Scientist: Here are the two chains, each numbered straight along the sequence shown rather than by an antibody scheme.
Target, a bacterial EthD domain-containing protein: MHTLMVLYGQPTDPEAFRRYYTDTHLPIAQALPGAKNLRYTLNLQGPEGAAPFIAKFEADFDSAEAMGAALASPEGEAAKADTANFATGGLEILHYAS
Binder, the starting nanobody: QVQLVETGGGLVQPGGSLKLSCAASGSTSSIFLMGWYRQAPGKQRELVATMNKDGNTLSEDSVKGRFTISRDNAKNTVYLQMNSLKPEDTAVYYCNAYLRGKGIEKYWGQGTQVTVSS

The two are predicted to dock like this:
């Protein structure tokens, strides 16, 4: 198993982020081929209450190769391109063996 | 080109259960995602649960472990089993579908009222 993780930085308009993310971006991300155990939260907290990130997304793949293929697919490219429409605080794309 | 019909809403007591149903008809072959959103009075619409064509699901944190999305393999119908209902689950529940065509298109049902009250 290999896990993709995306962390989204605090945006300029958090309410607009939450609406777009759940209404438009998450459906696009759910189209990723080979993705399993998809999960997200908009409720991240830091040790003093506020977190440096507004959102986390994770998905599992059978291998790092399967993850790479998904990200290179038309669906993966569409998801990457769509981040420009809402991710004004940027994002970090991470992955790890799980 | 897609019609969505929700059923199963109603009035229940806290701790009760309901099962919502959403049947899709029309040009359904392009549907890649179906699911449920809800809108409580005075609040914005929020995601409840969605399921893609591979059976993978997403759900909002507050409903995890209580709500289960499922589908009928023979039909374009999704269900939302809602257990351990709380007053804060009171909302209009909307079925939706996302279709892949020239771009991504969204279709919404008319909604079904769920009221959790003693």
């Amino acid at each position: 198993m290999h896990t993709l993780m995306v962390l989204y930085g605090q945006p300029t308009d958090p309410e607009a982020f939450r609406r777009y993310y759940t209404d438009t971006h998450l459906p696009i991300a759910q189209a990723l081929p080979g993705a399993k155990n998809l999960r997200y939260t908009l409720n991240l907290q830091g040790p003093e209450g506020a977190a440096p990130f507004i959102a986390k997304f994770e998905a599992d793949f059978d291998s790092a190769e399967a993850m790479g293929a998904a990200l290179a697919s038309p669906e993966g490219e569409a998801a990457k391109a769509d981040t420009a429409n809402f991710a004004t605080g940027g994002l970090e794309i991470l992955h790890y063996a799980s | 080109q897609v019609q969505l019909v929700e059923t199963g809403g109603g009035l229940v007591q806290p701790g009760g259960s309901l099962k919502l149903s959403c049947a899709a008809s029309g040009s359904t072959s392009s549907i890649f995602l179906m699911g449920w959103y809800r809108q409580a009075p005075g609040k914005q619409r929020e995601l409840v649960a969605t399921m893609n064509k591979d059976g993978n699901t997403l759900s909002e944190d507050s409903v995890k472990g209580r709500f289960t999305i499922s589908r009928d393999n023979a039909k374009n119908t999704v269900y939302l089993q809602m257990n351990s209902l709380k007053p804060e689950d009171t909302a209009v529940y909307y079925c939706n579908a996302y279709l892949r065509g020239k771009g991504i298109e969204k279709y919404w049902g008319q909604g079904t009222q769920v009221t959790v009250s003693s």
What part of the target does the binder sit on?

Colleague: Mostly a helical stretch of the target running from E15 to A31, plus the neighbouring strand from L38 to T41. L26, P27, I28, A31 and L38 make greasy ground there, Q30 offers hydrogen bonds in its midst, and D23, R19 and R39 bring charge. The binder covers it with all three CDRs and some framework. Every structure here is modelled, and whether a change strengthens, weakens or preserves binding is likewise computed, not measured. The starting nanobody is our first template. A mutant replaces it only if it is predicted to bind better.

Scientist: Suppose L58→K in CDR2 and Y98→F in CDR3 were present. Would this binder become a poorer binder of the target?

Colleague: Yes, a much poorer one, by prediction, so the template stays. In the template, binder L58 nestles among the target's L26, Q30, L38, R39 and Y40, while the side chain of Y98 hydrogen-bonds to the backbone of the target's D23 and rests on its P27. The mutant's pose is too uncertain to read new contacts. Lysine's positive charge probably suits that greasy patch poorly, especially near the target's R39, but the two changes can't be separated.

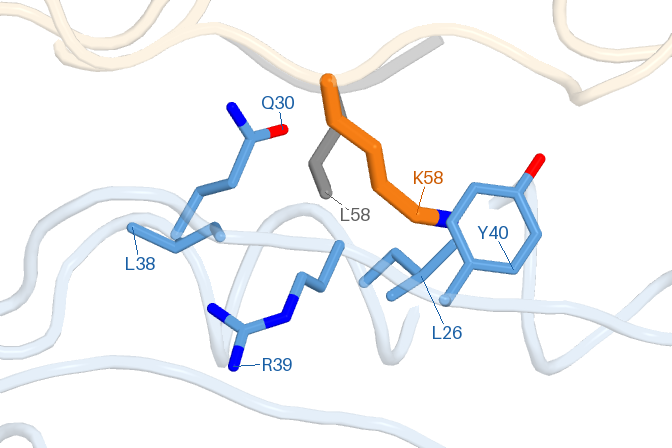
L58→K, laid onto the earlier design's pose, with the old side chain in gray, the new one in orange and the target's L26, Q30, L38, R39 and Y40 in blue. In every panel, a dashed line is a polar contact in that particular model; only those that persist from model to model count as bonds in the text.

Scientist: Are F32→L in CDR1 and N56→E in CDR2, taken together, likely to be harmful to binding?

Colleague: Yes, likely harmful: binding is predicted to be plainly weaker, and the template stays. L32 still touches the target's A31, as F32 does. At 56, the asparagine side chain bonds to the backbone of the target's A35 and lies against its L38. Glutamate gives up both, touching the target's K36 instead, while its own backbone bonds to Q30. The lost contacts at 56 may matter more, though nothing here isolates them.

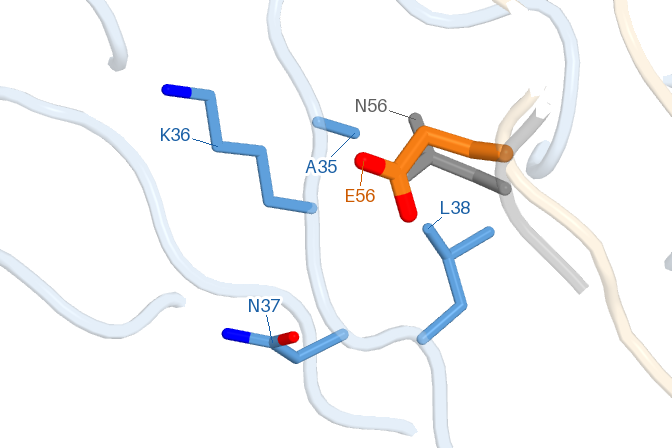
N56→E beside the target's A35, K36, N37 and L38.

Scientist: Do the neighbouring CDR1 changes F32→S and L33→S help or hurt?

Colleague: They hurt, with plainly weaker binding predicted. The template's F32 covers the target's A31, and its L33 rests on P27 and Q30. S32 finds no lasting contact, and S33 only grazes Q30. Serine is probably too small and polar to replace phenylalanine against A31. The template is unchanged.

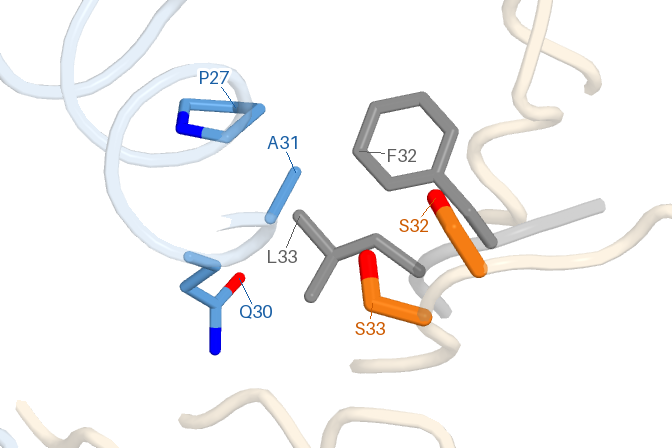
F32→S and L33→S near the target's P27, Q30 and A31.

Scientist: Sort the mutant with L33→N, Y98→F and K106→Q into one of three bins: stronger binder, weaker binder, or no change.

Colleague: No change, as far as the predictions can tell, so the template stays. N33 keeps the touch on the target's P27 and adds a hydrogen bond to Q30. F98 still lies on P27 and reaches T24, but without tyrosine's hydroxyl it loses the bond to the backbone of D23. Q106 merely brushes the target's D23 and T24, where K106 hydrogen-bonds to both. The polar gain at 33 may offset some of those losses.

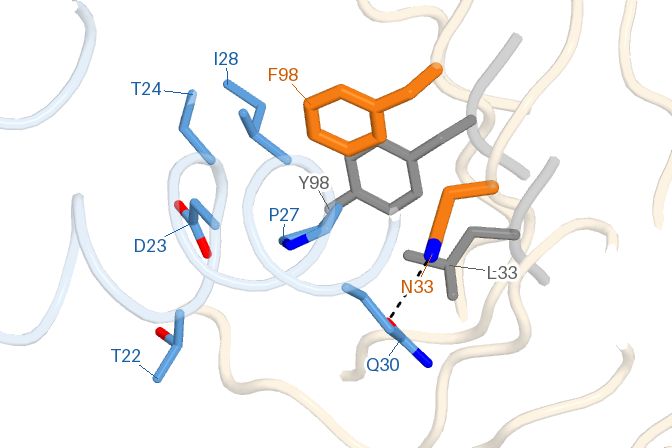
L33→N and Y98→F with the target's T22, D23, T24, P27, I28 and Q30.

Scientist: Suppose N52→L and L58→S, both in CDR2, were introduced into the binder. What would happen to its binding?

Colleague: It would probably weaken, and the predicted drop is large. The template's N52 side chain bonds to the backbone of the target's Q30, and L58 fills the patch formed by L26, Q30, L38, R39 and Y40. No reliable pose emerges for the mutant, so its contacts stay unknown. Small, polar serine likely leaves that greasy patch poorly covered, although N52→L may share the blame. We keep the template.

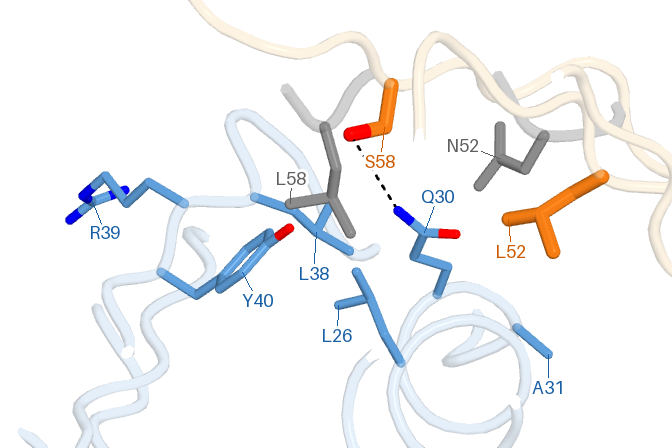
N52→L and L58→S around the target's L26, Q30, A31, L38, R39 and Y40.

Scientist: I hope you don't mind my asking, but do S59→V in CDR2 and R100→L in CDR3 reduce how well the binder holds onto the target?

Colleague: Yes, the predicted hold is greatly reduced, and the template stands. That is hard to explain from the contacts: S59 only skims the target's Y40, and R100 only skims A31 and E75. The mutant's own pose is unsettled, so it offers no further clue, and neither change can be singled out.

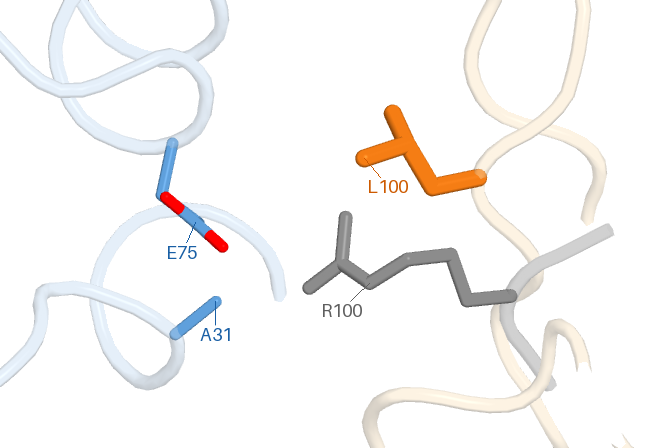
R100→L near the target's A31 and E75.

Scientist: Suppose Y98→F and I104→Y, both in CDR3, were present. Would this binder become a poorer binder of the target?

Colleague: No, a better one, by a plain predicted margin, and it becomes the new template. F98 stays on the target's P27 while losing tyrosine's bond to the backbone of D23. Y104 still lies against I28, as I104 does. Elsewhere, the binder's R100 now forms a salt bridge with the target's E75, while K106 lets go of D23's backbone. Tyrosine's larger side chain may cover I28 better, but the pair has to share the credit.

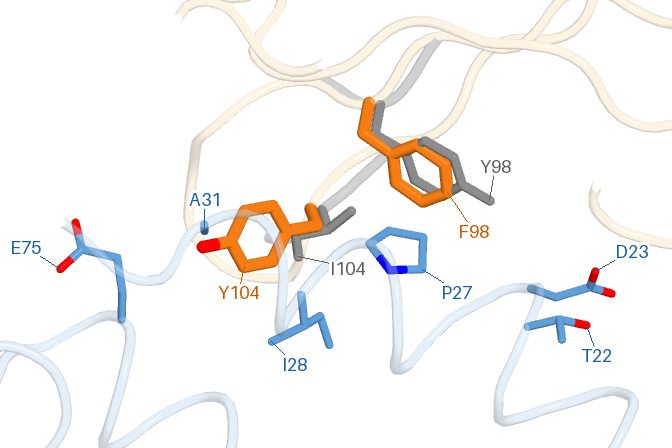
Y98→F and I104→Y with the target's T22, D23, P27, I28, A31 and E75.

Scientist: On this template, with F98 and Y104 in place, are L33→Y and T50→S likely to be harmful to binding?

Colleague: Yes, likely very harmful, on the predictions, so the template holds. The direct contacts don't explain it. Y33 rests on the target's P27 and Q30 just as L33 does, and S50 keeps T50's hydrogen bond to Q30. Tyrosine's extra bulk at 33 may strain the fit, but that is only a guess.

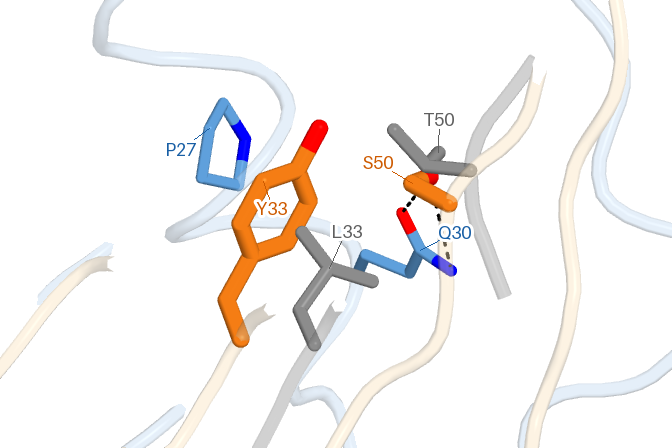
L33→Y and T50→S beside the target's P27 and Q30.

Scientist: Do T57→P and L58→D, side by side in CDR2, help or hurt?

Colleague: They hurt, and the predicted loss is large. T57 only grazes the target's Q30 and L38, whereas L58 sits against L26, Q30, L38, R39 and Y40. The mutant has no dependable pose to compare. Aspartate's charge is probably out of place against the target's leucines, though proline could also contribute. The template stays as it is.

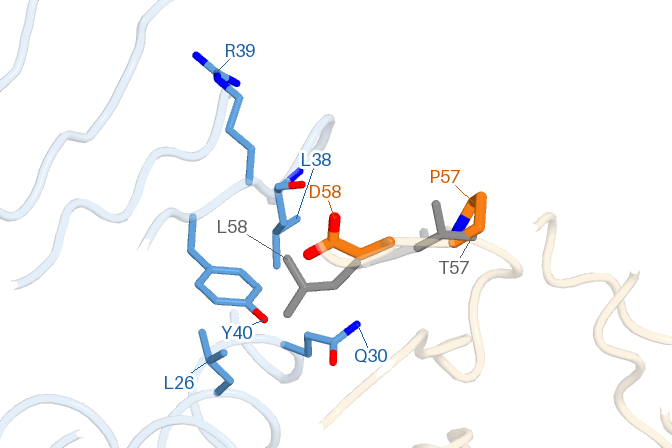
T57→P and L58→D, laid onto the earlier design's pose, with the target's L26, Q30, L38, R39 and Y40.

Scientist: Sort the mutant with L33→K and L58→W into one of three bins: stronger binder, weaker binder, or no change.

Colleague: Weaker binder, and by a wide predicted margin. The template's L33 touches the target's P27 and Q30, and its L58 covers L26, Q30, L38, R39 and Y40. Where the new side chains go is unclear, because the pose can't be trusted. Tryptophan is greasy but much larger than leucine, so it may not fit the same space. Lysine at 33 changes too, so the cause stays open, and the template is kept.

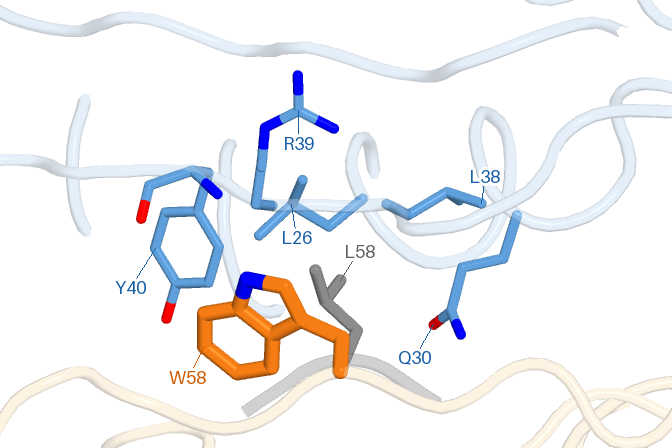
L58→W, laid onto the earlier design's pose, with the target's L26, Q30, L38, R39 and Y40.

Scientist: Suppose L33→S, R100→L and K106→N were introduced into the binder. What would happen to its binding?

Colleague: It would likely improve, with a large predicted gain, so this mutant is the new template. Yet S33 only skims the target's Q30 and loses P27, and L100 gives up R100's salt bridge with E75 for a light touch on A31. N106 trades K106's hydrogen bond to T24 for one from its side chain to the backbone of D23. Nearby, the binder's Q44 shifts from the target's R19 to E15. These contacts don't account for so large a gain, and no single change earns the credit.

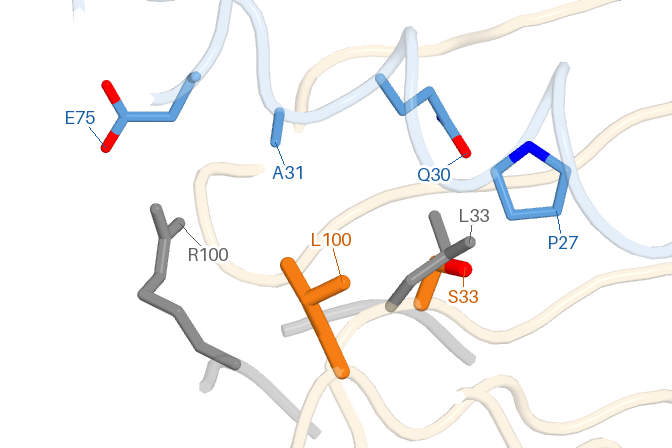
L33→S and R100→L near the target's P27, Q30, A31 and E75.

Scientist: The template now carries S33, L100 and N106 as well. I hope you don't mind my asking, but do T57→I in CDR2 and E105→A in CDR3 reduce how well the binder holds onto the target?

Colleague: No, the predicted hold is essentially unaffected, and the template remains. Residue 57 pairs with the target's L38 backbone to backbone, and isoleucine keeps that bond. E105 has no lasting contact with the target, and neither does A105. With nothing gained or lost at either position, a flat result is reasonable.

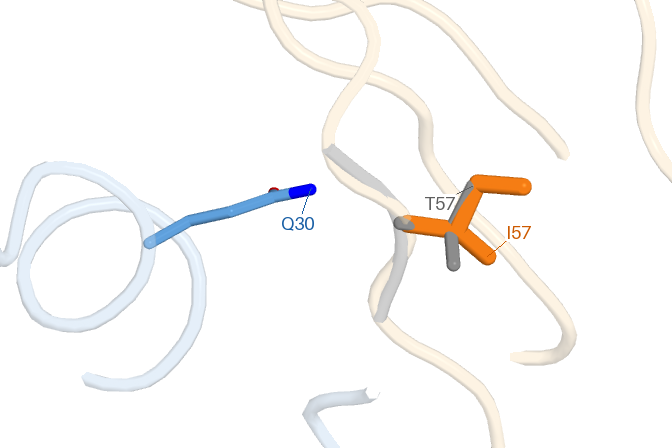
T57→I beside the target's Q30.

Scientist: Suppose N52→H in CDR2 and Y104→K in CDR3 were present. Would this binder become a poorer binder of the target?

Colleague: No, about as good as before, by prediction, so the template stays. H52 still rests on the target's Q30 but loses N52's bond to that residue's backbone. K104 keeps Y104's contacts with T24 and I28 and adds a salt bridge to D82. The binder's N56 also swings its hydrogen bonding from A35 to Q30. The new charge pairing may balance what is lost at 52.

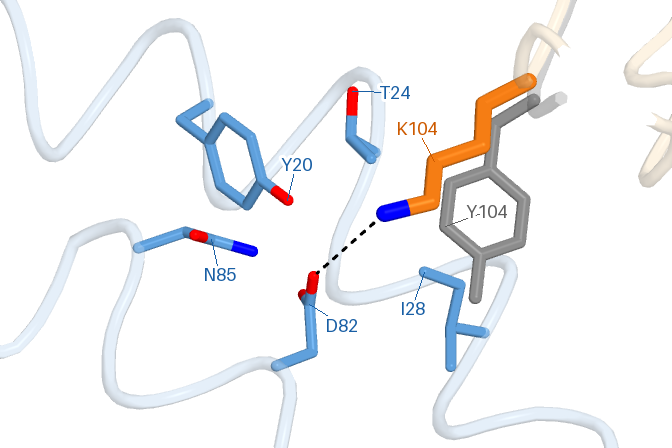
Y104→K near the target's Y20, T24, I28, D82 and N85.

Scientist: Are F98→L and L100→F, both in CDR3, likely to be harmful to binding?

Colleague: Yes, likely very harmful, on the predictions. At first glance the contacts look fine: L98 still lies on the target's P27, and F100 settles on A31, which L100 only brushes. But two other binder side chains, N52 and N106, lose their bonds to the backbones of the target's Q30 and D23. Perhaps the larger side chain at 100 disturbs its surroundings, though F98→L may be at fault too. We stay with the template.

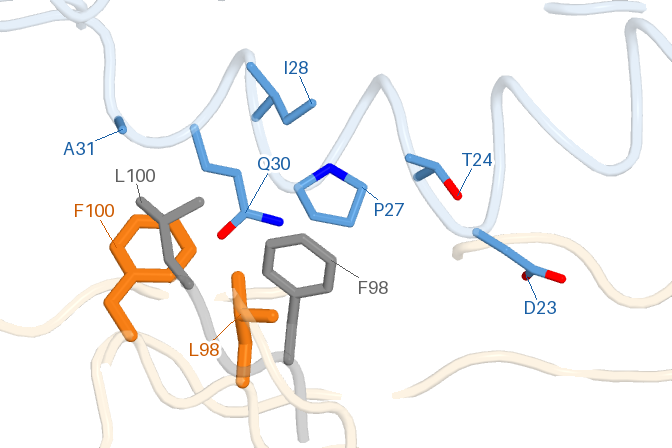
F98→L and L100→F with the target's D23, T24, P27, I28, Q30 and A31.

Scientist: Do F32→Y in CDR1 and F98→R in CDR3 help or hurt?

Colleague: They hurt, with a large predicted loss. In the template, F32 lies on the target's Q30 and A31, and F98 on its P27. The mutant's pose is too doubtful to show what replaces those contacts. Arginine's charge is likely a poor match for nonpolar P27, but the tyrosine isn't cleared either. The template doesn't move.

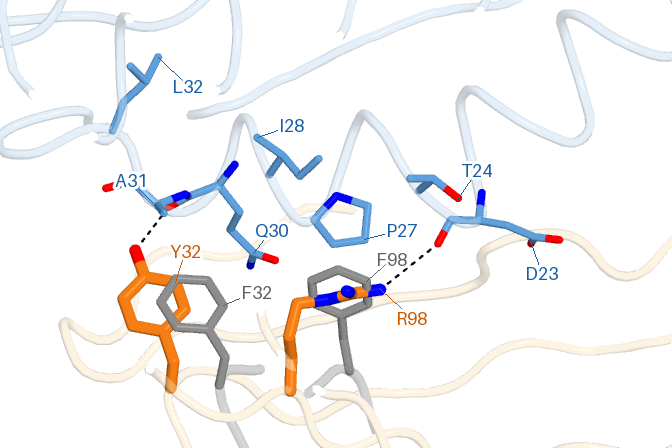
F32→Y and F98→R around the target's D23, T24, P27, I28, Q30, A31 and L32.

Scientist: Sort the mutant with Y104→R and N106→H, both in CDR3, into one of three bins: stronger binder, weaker binder, or no change.

Colleague: No change, by prediction, and so no new template. R104 keeps Y104's contact with the target's I28, drops T24 and gains a salt bridge with D82. H106 preserves N106's side-chain bond to the backbone of D23 and also lies against that residue. Both positions keep a good grip, which fits a level result.

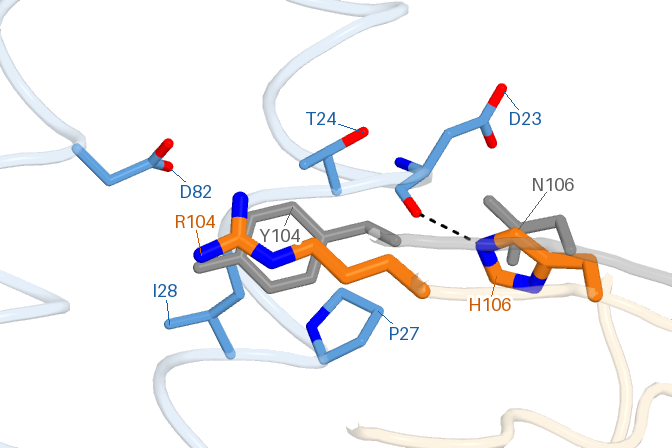
Y104→R and N106→H with the target's D23, T24, P27, I28 and D82.

Scientist: Suppose N52→A and Y104→R were introduced into the binder. What would happen to its binding?

Colleague: It would likely improve, by a plain predicted margin, and this mutant becomes the template. R104 again pairs with the target's D82 and rests on I28. A52 still touches Q30 but can't make N52's side-chain bond to its backbone. The binder's N56 now bonds to Q30 instead, which may make up for that loss. Since Y104→R only held level alongside N106→H, the gain can't be pinned on arginine alone.

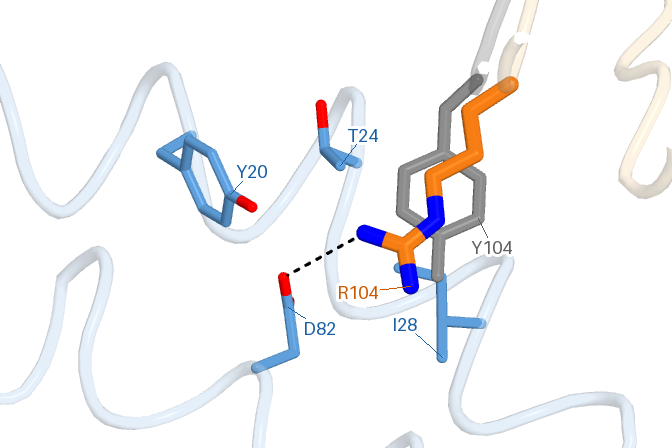
Y104→R near the target's Y20, T24, I28 and D82.

Scientist: With A52 and R104 now in the template, I hope you don't mind my asking, but do F32→D, T50→Y and L100→Q reduce how well the binder holds onto the target?

Colleague: Yes, the predicted hold is greatly reduced, and the template stays. D32 has no lasting contact, where F32 covers the target's Q30 and A31. Y50 keeps the backbone's hydrogen bond to Q30 but swaps T50's side-chain bond for contact with P27 and Q30. Q100 brushes only I28, while L100 also reaches A31. Charged aspartate is probably a poor stand-in for a greasy ring, but three changes share this result.

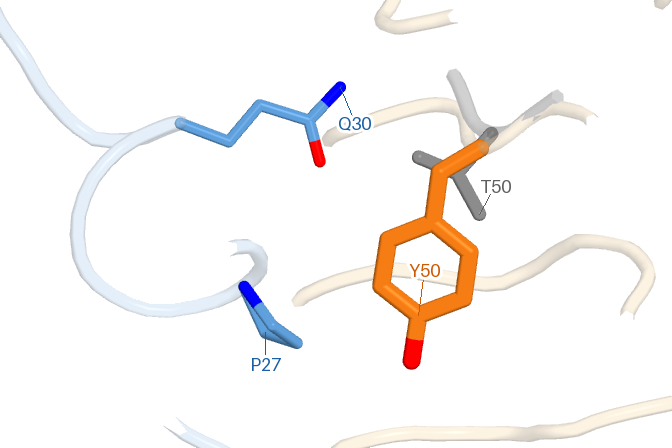
T50→Y beside the target's P27 and Q30.

Scientist: Suppose L58→I in CDR2 and F98→L in CDR3 were present. Would this binder become a poorer binder of the target?

Colleague: Yes, a poorer one, by a plain predicted margin. I58 keeps the target's L26, Q30 and L38, exchanging R39 for Y40. L98 leaves P27, where F98 rests, and touches T24 instead. Leucine lacks phenylalanine's flat ring, which may suit P27 better, but the change at 58 clouds the reading. The template is retained.

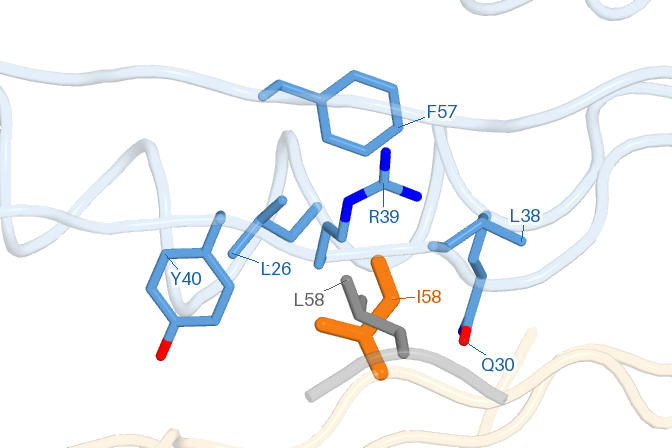
L58→I with the target's L26, Q30, L38, R39, Y40 and F57.

Scientist: Which design is the overall best, then?

Colleague: The current template. It differs from the start by L33→S, N52→A, Y98→F, R100→L, I104→R and K106→N, and its predicted binding is far stronger than the start's.
Final binder: QVQLVETGGGLVQPGGSLKLSCAASGSTSSIFSMGWYRQAPGKQRELVATMAKDGNTLSEDSVKGRFTISRDNAKNTVYLQMNSLKPEDTAVYYCNAFLLGKGRENYWGQGTQVTVSS

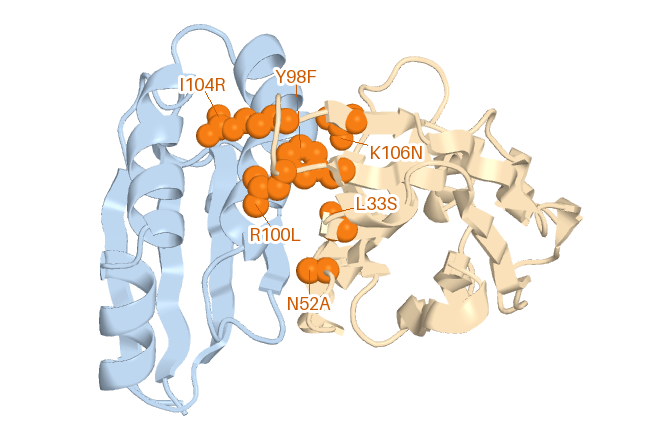
The whole final complex, with the target in pale blue, the binder in pale orange and the side chains that differ from the start as orange spheres.

Scientist: What does this target want from a binder?

Colleague: The predictions favor greasy side chains at three binder positions. L58 covers the target's L26 and L38, F32 covers A31, and F98 covers P27. Lysine, serine, aspartate, tryptophan and isoleucine at 58 all appear in weaker mutants, as do leucine, serine, tyrosine and aspartate at 32, and leucine and arginine at 98. Each came with other changes, so the pattern is suggestive, not proven.

Around that core, the target's Q30 wants hydrogen-bonding partners, and binder T50 and N56 supply them. Every mutant altering either one is predicted to be weaker, again never in isolation. Position 52 is more forgiving: alanine and histidine both appear without a loss.

In CDR3, a long, positive side chain at 104 can rest on the target's I28 and pair with D82. At 106, a polar side chain such as asparagine or histidine can bond to the backbone of D23. At 33, small and polar looks acceptable, since serine and asparagine both occur in mutants that hold level or improve, while tyrosine and lysine occur only in much weaker ones. Leucine at 100 depends on its company, having appeared in both a much weaker mutant and a much stronger one.

The framework helps too, with R45 pairing with the target's D23 and D61 with its K56, though neither was varied. Above all, avoid putting charge against the target's greasy patch, or trading away the contacts at 32, 58 and 98. Testing those changes one at a time would show which of them truly matter.